Designing a nanobody against a cyanobacterial glycosyltransferase

The target is a glycosyltransferase family 1 protein from Cyanophyceae, possibly a single domain of it: MPYFLQPFPGDKERSIDLHSRISVSGSGWYRVMRQDAFDKLSSLEQHFKIACRGFVPKKQYLQELFSSKLCFSPFGYGEVCWRDFEAMMTGSLLLKPDMSHLDCYPNVFQPYQTYIPLSWDLSDLDEKVDYYLRHPDERETITRQAFQSMANYFQEQSFPQDSQPFLHRLKLV

The starting nanobody, numbered sequentially along its chain: DVQLVESGGGLVQPGGSLRLSCAASESISSSVYMAWYRQGPGEQRELVAVISLSGNTAYADSVKGRFTISRDNAKNMVYLLMSNLRPEDTAVYYCNRNFRGPWGQGTQVTVSS

Co-folded model of the target and the binder:
């Protein structure tokens, strides 16, 4: 088995409501969305347990994701971010601005099946955060499907996967 | 679909200023991003400035500090104030909604060297 194809983490008790450690610096065009997101997260912090401020080491970042019910991922330099895949592989429910405009292959972003689409103005973020915190069965159905979509994607891309460790495959892409 | 009509281009001396306007055929109050692109001779279209519905902005490095994007949702207008213009700013300028087509005719800006 490739090293990155781990068992589904499950709906273990997760102590963090929402994970969204984003940077508002840089030059990418979606920096404006990240600024809007940062402002919104500041408002949400009054009501939810959010991991959103400052820098943390990579090990802590992943530990936090495994302990997070939800992951909010605004666009980075482009629409698809490493955070999206980290959320799917750690079992956090991905909340992300609507990806329906993107024509990518393979498309692991299926609305309400692998992630929760948000309005680009983020006007529905509060409502959707509250809803999916209150509905753990529905949340796990989606996170399980997202995890499976990622596992299928990596299997489809592996040649020959039984003889090559995950790190070698990543170096080839 | 929203039609976008650009205007305000023209011939200007280096160091001069122009204000480009973009009139939308429908309300832009729900358009999360409005942007200006430009396409110089023999070049690909490039993003120059963007403004979100909340008023946050970003600019290409080549124009930062010289260009200002603004939007007036009540009038369905988007503006690009260009100052300290350089010959390199010569291009057809296009207004855009949500980073997607369709594209308008654009407005020509020519900065004489």
């Amino acid at each position: 088995m490739p090293y990155f194809l781990q068992p589904f983490p499950g709906d273990k008790e997760r102590s963090i409501d929402l994970h969204s450690r984003i940077s508002v610096s840089g030059s990418g065009w979606y920096r404006v969305m990240r600024q809007d997101a940062f402002d919104k997260l500041s408002s949400l912090e009054q009501h939810f347990k959010i991991a959103c401020r400052g820098f943390v080491p990579k090990k802590q970042y992943l530990q936090e994701l495994f302990s997070s019910k939800l992951c909010f991922s605004p666009f980075g330099y482009g629409e698809v971010c490493w955070r999206d895949f980290e959320a799917m592989m750690t079992g956090s429910l991905l909340l992300k601005p609507d990806m329906s405009h993107l024509d990518c292959y393979p498309n692991v972003f299926q609305p309400y099946q692998t992630y929760i689409p948000l309005s680009w103005d983020l006007s529905d973020l509060d409502e959707k955060v509250d809803y999916y915190l209150r509905h753990p069965d529905e949340r796990e159905t989606i996170t399980r499907q997202a995890f499976q979509s990622m596992a299928n994607y990596f299997q489809e891309q592996s040649f020959p996967q039984d003889s090559q460790p995950f790190l070698h495959r990543l170096k080839l892409v | 679909d929203v039609q976008l009509v650009e205007s305000g281009g023209g011939l200007v001396q280096p160091g001069g200023s122009l204000r480009l306007s973009c009139a939308a055929s429908e309300s832009i109050s729900s358009s999360v991003y409005m942007a200006w692109y430009r396409q110089g001779p023999g070049e690909q279209r490039e993003l120059v400035a963007v403004i979100s519905l909340s008023g946050n902005t970003a600019y290409a490095d080549s124009v930062k500090g010289r260009f200002t994007i603004s939007r007036d949702n009540a009038k369905n207008m988007v503006y690009l104030l260009m100052s300290n213009l350089r010959p390199e700013d010569t291009a057809v300028y296009y207004c855009n909604r949500n980073f997607r087509g369709p594209w308008g005719q654009g407005t020509q800006v020519t900065v004489s060297s």

Every structure here, and every gain, loss or lack of change in binding, is a computational estimate rather than a measurement.

1. Q: The starting nanobody has no reliable pose on the target, so its Val32 in CDR1 and Phe99 in CDR3 have no known partners. What does Val32→Arg/Phe99→Ile do? A: The pair is predicted to be harmful. Adding a charge and trading an aromatic ring for a branched side chain still gives no dependable pose, so contacts cannot explain the decline. The starting sequence remains the best design so far.

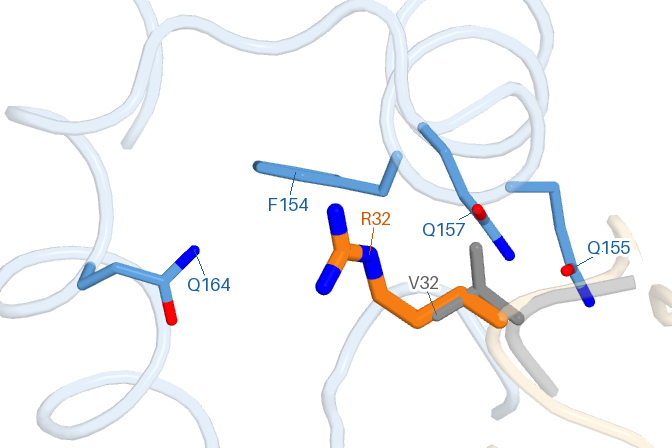
Val32→Arg with target Phe154, Gln155, Gln157 and Gln164, showing the old side chain in gray, the new in orange and the target's residues in blue. These views use one predicted model apiece and draw its polar contacts as dashes; some don't hold up in repeat predictions, and the text doesn't count them.

2. Q: The nanobody's Tyr33 in CDR1 and Leu53 in CDR2 also lack established contacts. How does Tyr33→Trp/Leu53→Val fare? A: Predicted binding is weaker than at the start. With one side chain enlarged and the other shortened, the placement stays uncertain and offers no structural explanation. Neither mutation is kept.

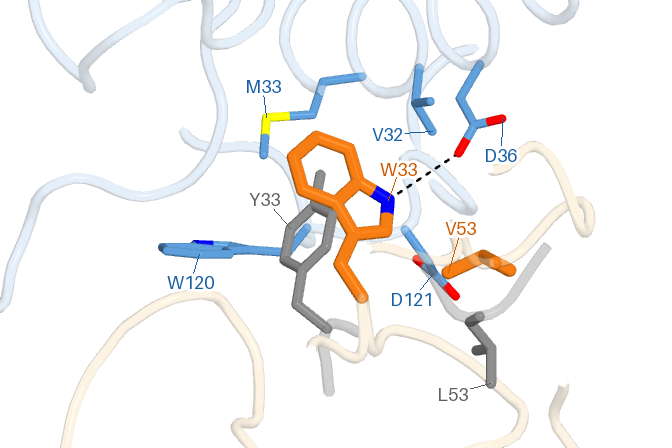
Tyr33→Trp/Leu53→Val with target Val32, Met33, Asp36, Trp120 and Asp121.

3. Q: What about Ala58→Asn/Phe99→Lys, which makes two more unplaced nanobody residues polar, one in CDR2 and one in CDR3? A: This is predicted to boost binding greatly, and a clear pose emerges. Asn58 lies against the target's Ser27, Gly28 and Arg31 and hydrogen-bonds to the Gly28 backbone, while Lys99 rests on target Trp29. The amide may anchor CDR2 in a way alanine cannot, though the credit belongs to the pair. Both mutations enter the best design so far.

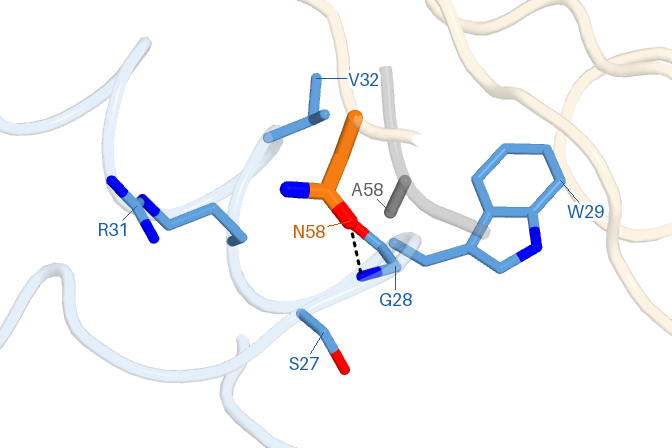
Ala58→Asn with target Ser27, Gly28, Trp29, Arg31 and Val32.

4. Q: In this pose, the nanobody's Tyr33 covers target Trp29, Val32 and Met33, its Ala35 also meets Trp29, and its Ser52 hydrogen-bonds to target Asp36. What follows from Tyr33→Ile/Ala35→Trp/Ser52→Met? A: Predicted binding is much weaker than for the round 3 design, which stands. No reliable pose survives. Isoleucine lacks a flat ring, tryptophan may not fit alanine's space, and methionine has no hydroxyl to offer Asp36. Any of these could be responsible.

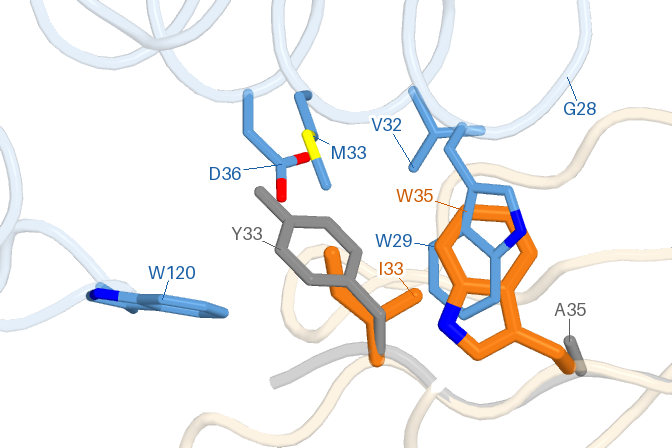
Tyr33→Ile/Ala35→Trp with target Trp29, Val32, Met33 and Asp36.

5. Q: The nanobody's Val50 in CDR2 sits against target Gly28, Trp29 and Val32, near where Asn58 bonds to the Gly28 backbone. What is the effect of Val50→Pro/Asn58→His? A: The pair is predicted to be harmless, with no real gain. Pro50 touches the same residues as valine did. His58 still meets target Ser27 and Arg31 and keeps the backbone hydrogen bond, suggesting that another neutral donor can stand in for asparagine. The round 3 design is retained.

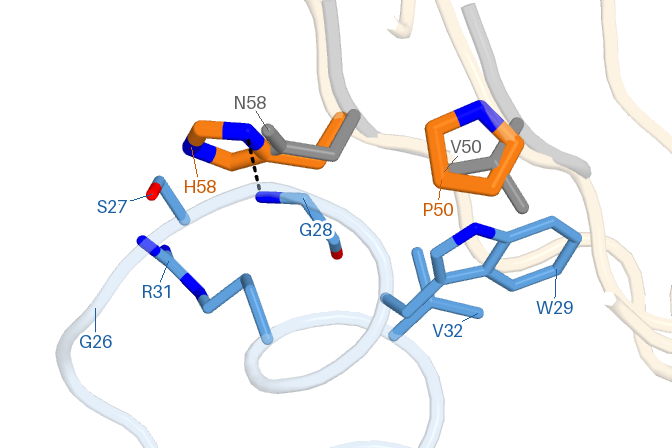
Val50→Pro/Asn58→His with target Ser27, Gly28, Trp29, Arg31 and Val32.

6. Q: The nanobody's Asn56 in CDR2 leans on target Gln35 and hydrogen-bonds to Asp36 and Asp39. Its Ala35 touches target Trp29, and its Asn98 in CDR3 touches Trp120. How does Ala35→Gly/Asn56→Ile/Asn98→Ser compare? A: It is predicted to diminish binding sharply, and the pose becomes uncertain. Isoleucine's side chain cannot hydrogen-bond to the aspartates, and the two smaller residues probably offer the tryptophans less surface. All three are discarded.

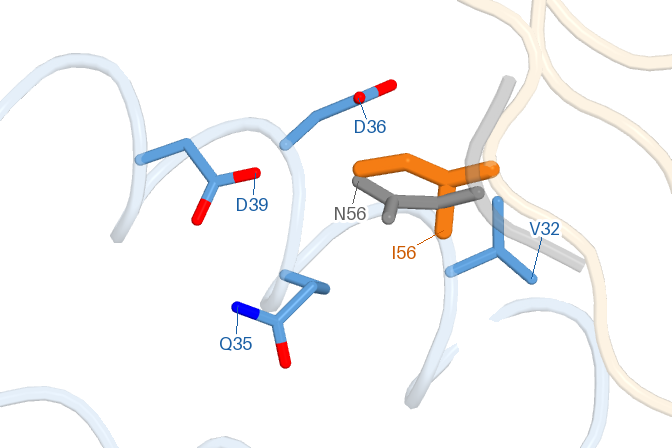
Asn56→Ile with target Val32, Gln35, Asp36 and Asp39.

7. Q: The nanobody's Ile28 in CDR1 makes no lasting contact, Tyr33 lies over target Trp29, Val32 and Met33, and Ser54 in CDR2 hydrogen-bonds to target Asp36. What does Ile28→Ser/Tyr33→Trp/Ser54→Ala bring? A: The set is predicted to be helpful and becomes the best design so far. Trp33 keeps Trp29 and Met33, exchanges Val32 for Trp120, and hydrogen-bonds to Asp36, which Ala54 now only grazes. Ser28 stays clear of the target, while nanobody Lys99 gains a hydrogen bond to the target's Tyr77 backbone. An indole plausibly suits a patch that mixes aromatic rings with an acid. Trp33 also appeared in round 2, so its value may depend on the surrounding sequence.

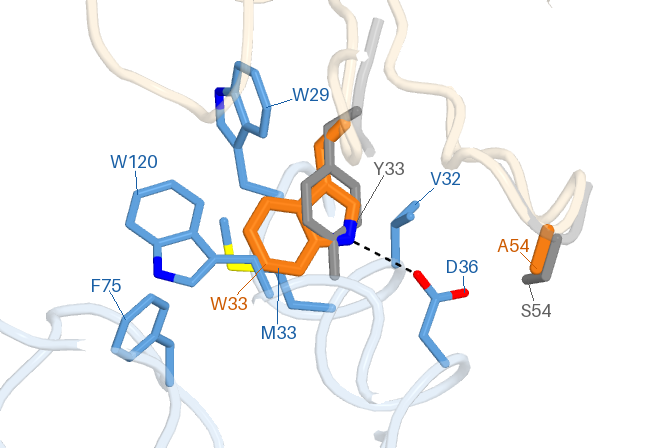
Tyr33→Trp/Ser54→Ala with target Trp29, Met33, Asp36 and Trp120.

8. Q: In CDR2, Leu53 only brushes target Asp121, whereas Asn56 bonds to target Asp36 and Asp39, and Asn58 to the Gly28 backbone. What happens with Leu53→Phe/Asn56→Pro/Asn58→Pro? A: Predicted binding is far weaker than for the round 7 design, and no convincing pose remains. Proline cannot donate hydrogen bonds and restricts the backbone, so two of them may both remove anchors and distort the loop. The part played by Phe53 is unknown, and the set is dropped.

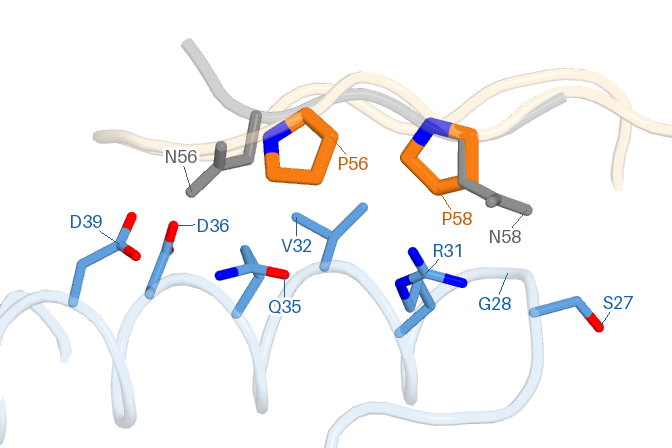
Asn56→Pro/Asn58→Pro with target Gly28, Arg31, Gln35, Asp36 and Asp39.

9. Q: The nanobody's Ser52 bonds to target Asp36, Ala54 skims that same residue, and Asn58 sits by target Gly28 and Arg31. How does Ser52→Arg/Ala54→Val/Asn58→Asp turn out? A: It is predicted to be very harmful, leaving no dependable pose, and is not kept. The new charges look complementary to Asp36 and Arg31. However, arginine may be too long for serine's place, and aspartate lacks the donor group that asparagine and histidine could offer the target backbone.

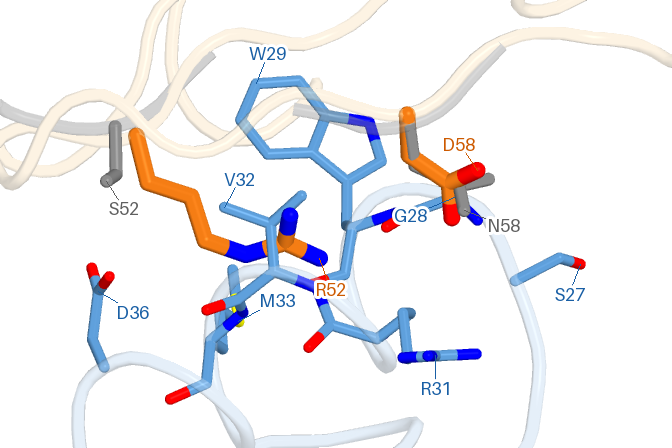
Ser52→Arg/Asn58→Asp with target Gly28, Arg31, Val32 and Asp36.

10. Q: The nanobody's Val32 rests against target Trp120 and Asp121, its Ile51 lightly touches the target's own Val32, and Asn58 holds the Gly28 backbone. What comes of Val32→Met/Ile51→Phe/Asn58→Ile? A: A large drop in binding is predicted, with the placement no longer clear. Ile58 has no side-chain donor, and the bulkier Phe51 might disturb the base of CDR2, although neither is separated from Met32. The round 7 design stays.

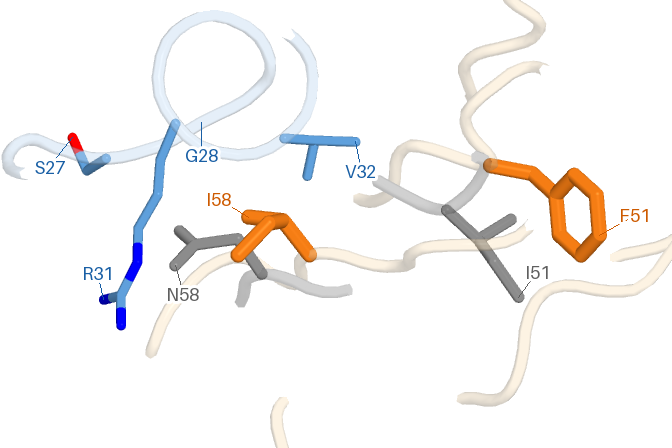
Ile51→Phe/Asn58→Ile with target Ser27, Gly28, Arg31 and Val32.

11. Q: With the nanobody's Leu53 at the fringe of target Asp121 and its Asn56 bonded to target Asp36 and Asp39, what does Leu53→Ile/Asn56→Met do? A: It is predicted to diminish binding greatly and is set aside, having lost a reliable pose. The swap at 53 is chemically mild, so suspicion falls on Met56, which, like isoleucine and proline there, cannot replace the amide's hydrogen bonds.

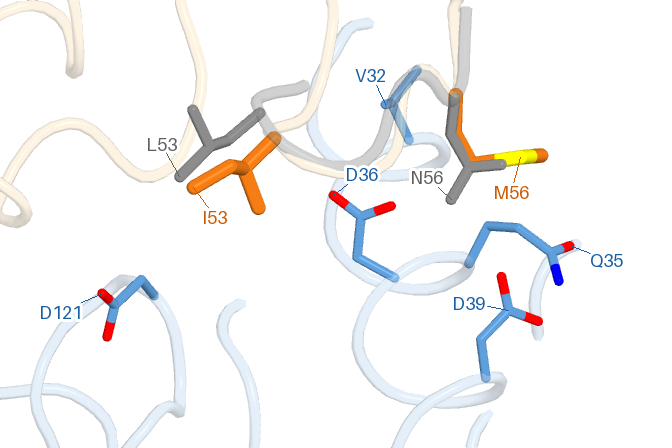
Leu53→Ile/Asn56→Met with target Gln35, Asp36, Asp39 and Asp121.

12. Q: The nanobody's Val32 meets target Trp120 and Asp121, while Ser52 and Asn56 both bond to target Asp36. What is the result of Val32→Asn/Ser52→Arg/Asn56→Lys? A: Predicted binding is much weaker, no pose can be trusted, and nothing is carried forward. Positive charge facing an acidic patch is not enough in this combination. The aspartates may need short, precisely placed donors, and Asn32 also gives up a nonpolar surface beside Trp120.

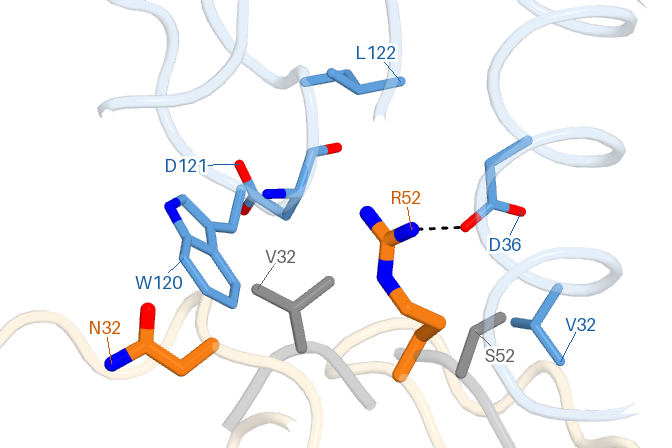
Val32→Asn/Ser52→Arg with target Val32, Asp36, Trp120 and Asp121.

13. Q: The nanobody's Val50 lies on target Gly28, Trp29 and Val32, Ile51 grazes that Val32, and Asn98 meets target Trp120. How does Val50→Pro/Ile51→Leu/Asn98→Asp perform? A: The trio is predicted to be strongly harmful and is rejected, as the pose dissolves. Pro50 was tolerated in round 5, albeit in a different sequence, which points tentatively to the other two mutations. Asp98 might bring an unpaired charge against Trp120.

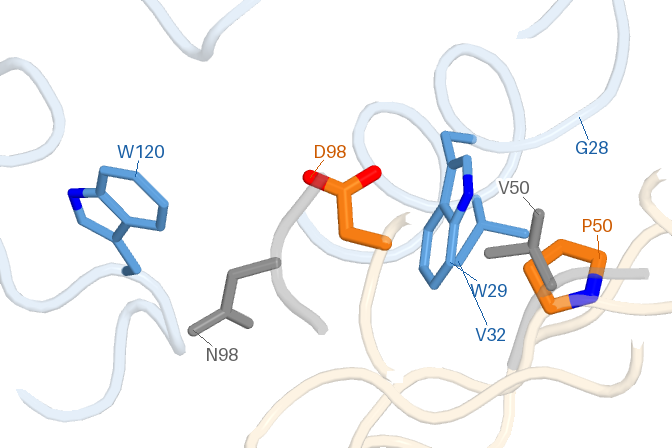
Val50→Pro/Asn98→Asp with target Gly28, Trp29, Val32 and Trp120.

14. Q: The nanobody's Ser30 in CDR1 has no consistent partner, and Ala54 scarcely reaches target Asp36. What does Ser30→Asp/Ala54→His change? A: Predicted binding is stronger than for the round 7 design, and both mutations join the best design so far. His54 nestles against target Asp36 and Asp121 and hydrogen-bonds to the Asp121 backbone. Its polar ring appears to span a gap that alanine left open. Asp30 makes no lasting contact, though an indirect contribution is possible.

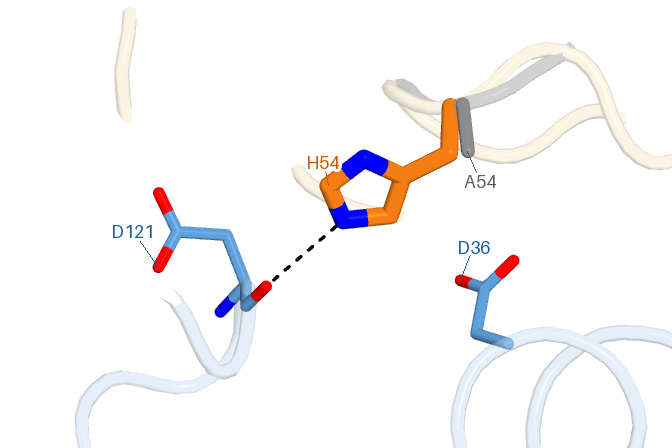
Ala54→His with target Asp36 and Asp121.

15. Q: The nanobody's Ala35 touches target Trp29, His54 bridges target Asp36 and Asp121, and Arg100 in CDR3 forms a salt bridge with target Glu79. Where does Ala35→Phe/His54→Arg/Arg100→Gln lead? A: It is predicted to diminish binding severely relative to round 14, with no settled pose, and is not adopted. Phenylalanine may crowd Trp29, arginine may overshoot the space histidine fills, and neutral glutamine cannot form the salt bridge.

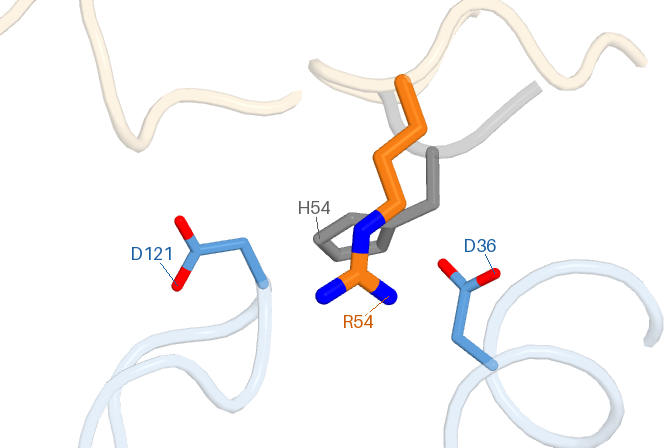
His54→Arg with target Asp36 and Asp121.

16. Q: The nanobody's Ser31 in CDR1 has no regular contact. Trp33 now touches target Trp29, Met33, Phe75 and Trp120 and bonds to Asp36, while Lys99 lies along target Trp29 and Met33 and bonds to the Tyr77 backbone. What about Ser31→Asp/Trp33→Tyr/Lys99→Gly? A: Predicted binding is far weaker, although a pose persists. Tyr33 keeps Trp29, Met33 and the Asp36 bond and picks up target Val32, but misses Phe75 and Trp120. Neither Gly99 nor Asp31 engages the target. Nanobody Leu47 loses Trp29, and Asn98 shifts from Trp120 to bond with Trp29. The smaller side chains probably leave the aromatic patch poorly covered, and the round 14 design stands.

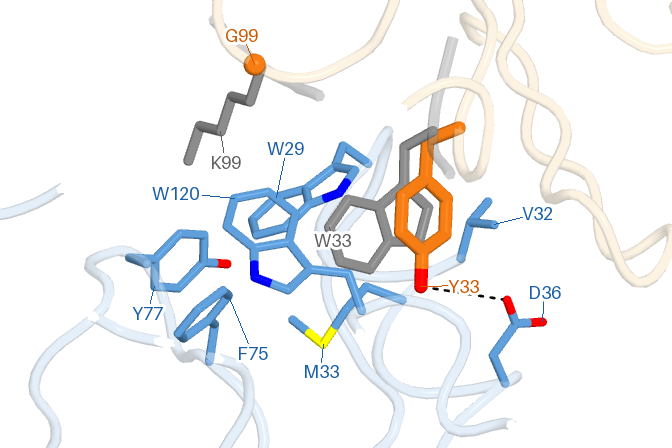
Trp33→Tyr/Lys99→Gly with target Trp29, Met33, Asp36, Phe75, Tyr77 and Trp120.

17. Q: The nanobody's Trp33 spans that aromatic patch, and Ala35 sits beside target Trp29. What does Trp33→Ala/Ala35→Lys do? A: The pair is predicted to be highly harmful and yields no reliable pose. Ala33 gives up both the broad ring and its donor for target Asp36, while Lys35 may force a long, charged chain into a snug nonpolar spot. Neither is kept.

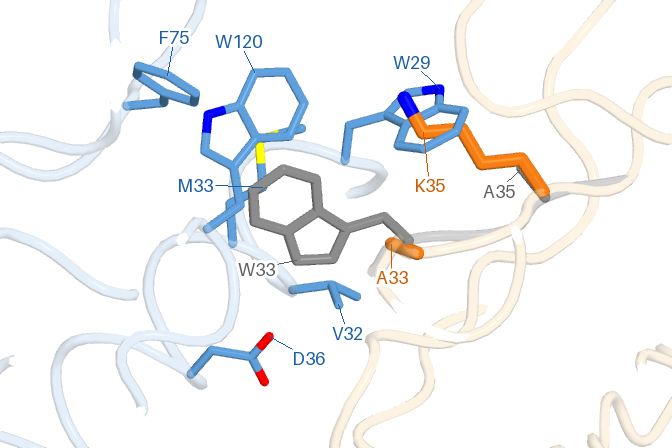
Trp33→Ala/Ala35→Lys with target Trp29, Met33, Asp36, Phe75 and Trp120.

The best design overall comes from round 14 and carries Ile28→Ser/Ser30→Asp/Tyr33→Trp/Ser54→His/Ala58→Asn/Phe99→Lys. Its predicted binding is far stronger than at the start, with a well-defined modelled interface. Its sequence is: DVQLVESGGGLVQPGGSLRLSCAASESSSDSVWMAWYRQGPGEQRELVAVISLHGNTNYADSVKGRFTISRDNAKNMVYLLMSNLRPEDTAVYYCNRNKRGPWGQGTQVTVSS

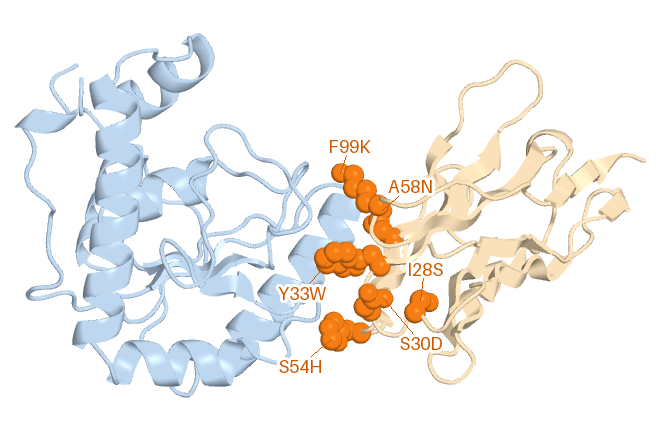
The final complex, with the target in pale blue, the nanobody in pale orange and side chains that differ from the start as orange spheres.

The predictions favor a nanobody that surrounds target Trp29 and covers the neighboring Met33, Phe75 and Trp120. On the nanobody, that means tryptophan at 33, alanine at 35, a compact nonpolar residue at 50 and lysine's long chain at 99, supported by Val32, Asn96, Asn98 and framework Tyr37 and Leu47. Around this center they favor well-placed polar groups: Ser52 and Asn56 for target Asp36, with Asn56 also reaching Asp39; His54 for the Asp121 backbone; asparagine or histidine at 58 for the Gly28 backbone; and Arg100 for Glu79.

They disfavor shrinking Trp33 or Lys99, resizing Ala35, placing nonpolar residues at 56 or 58 or aspartate at 58, and putting long, positively charged side chains at 52, 54 or 56 simply because the target is acidic there. Every round combined mutations, so these preferences for individual positions remain inferences.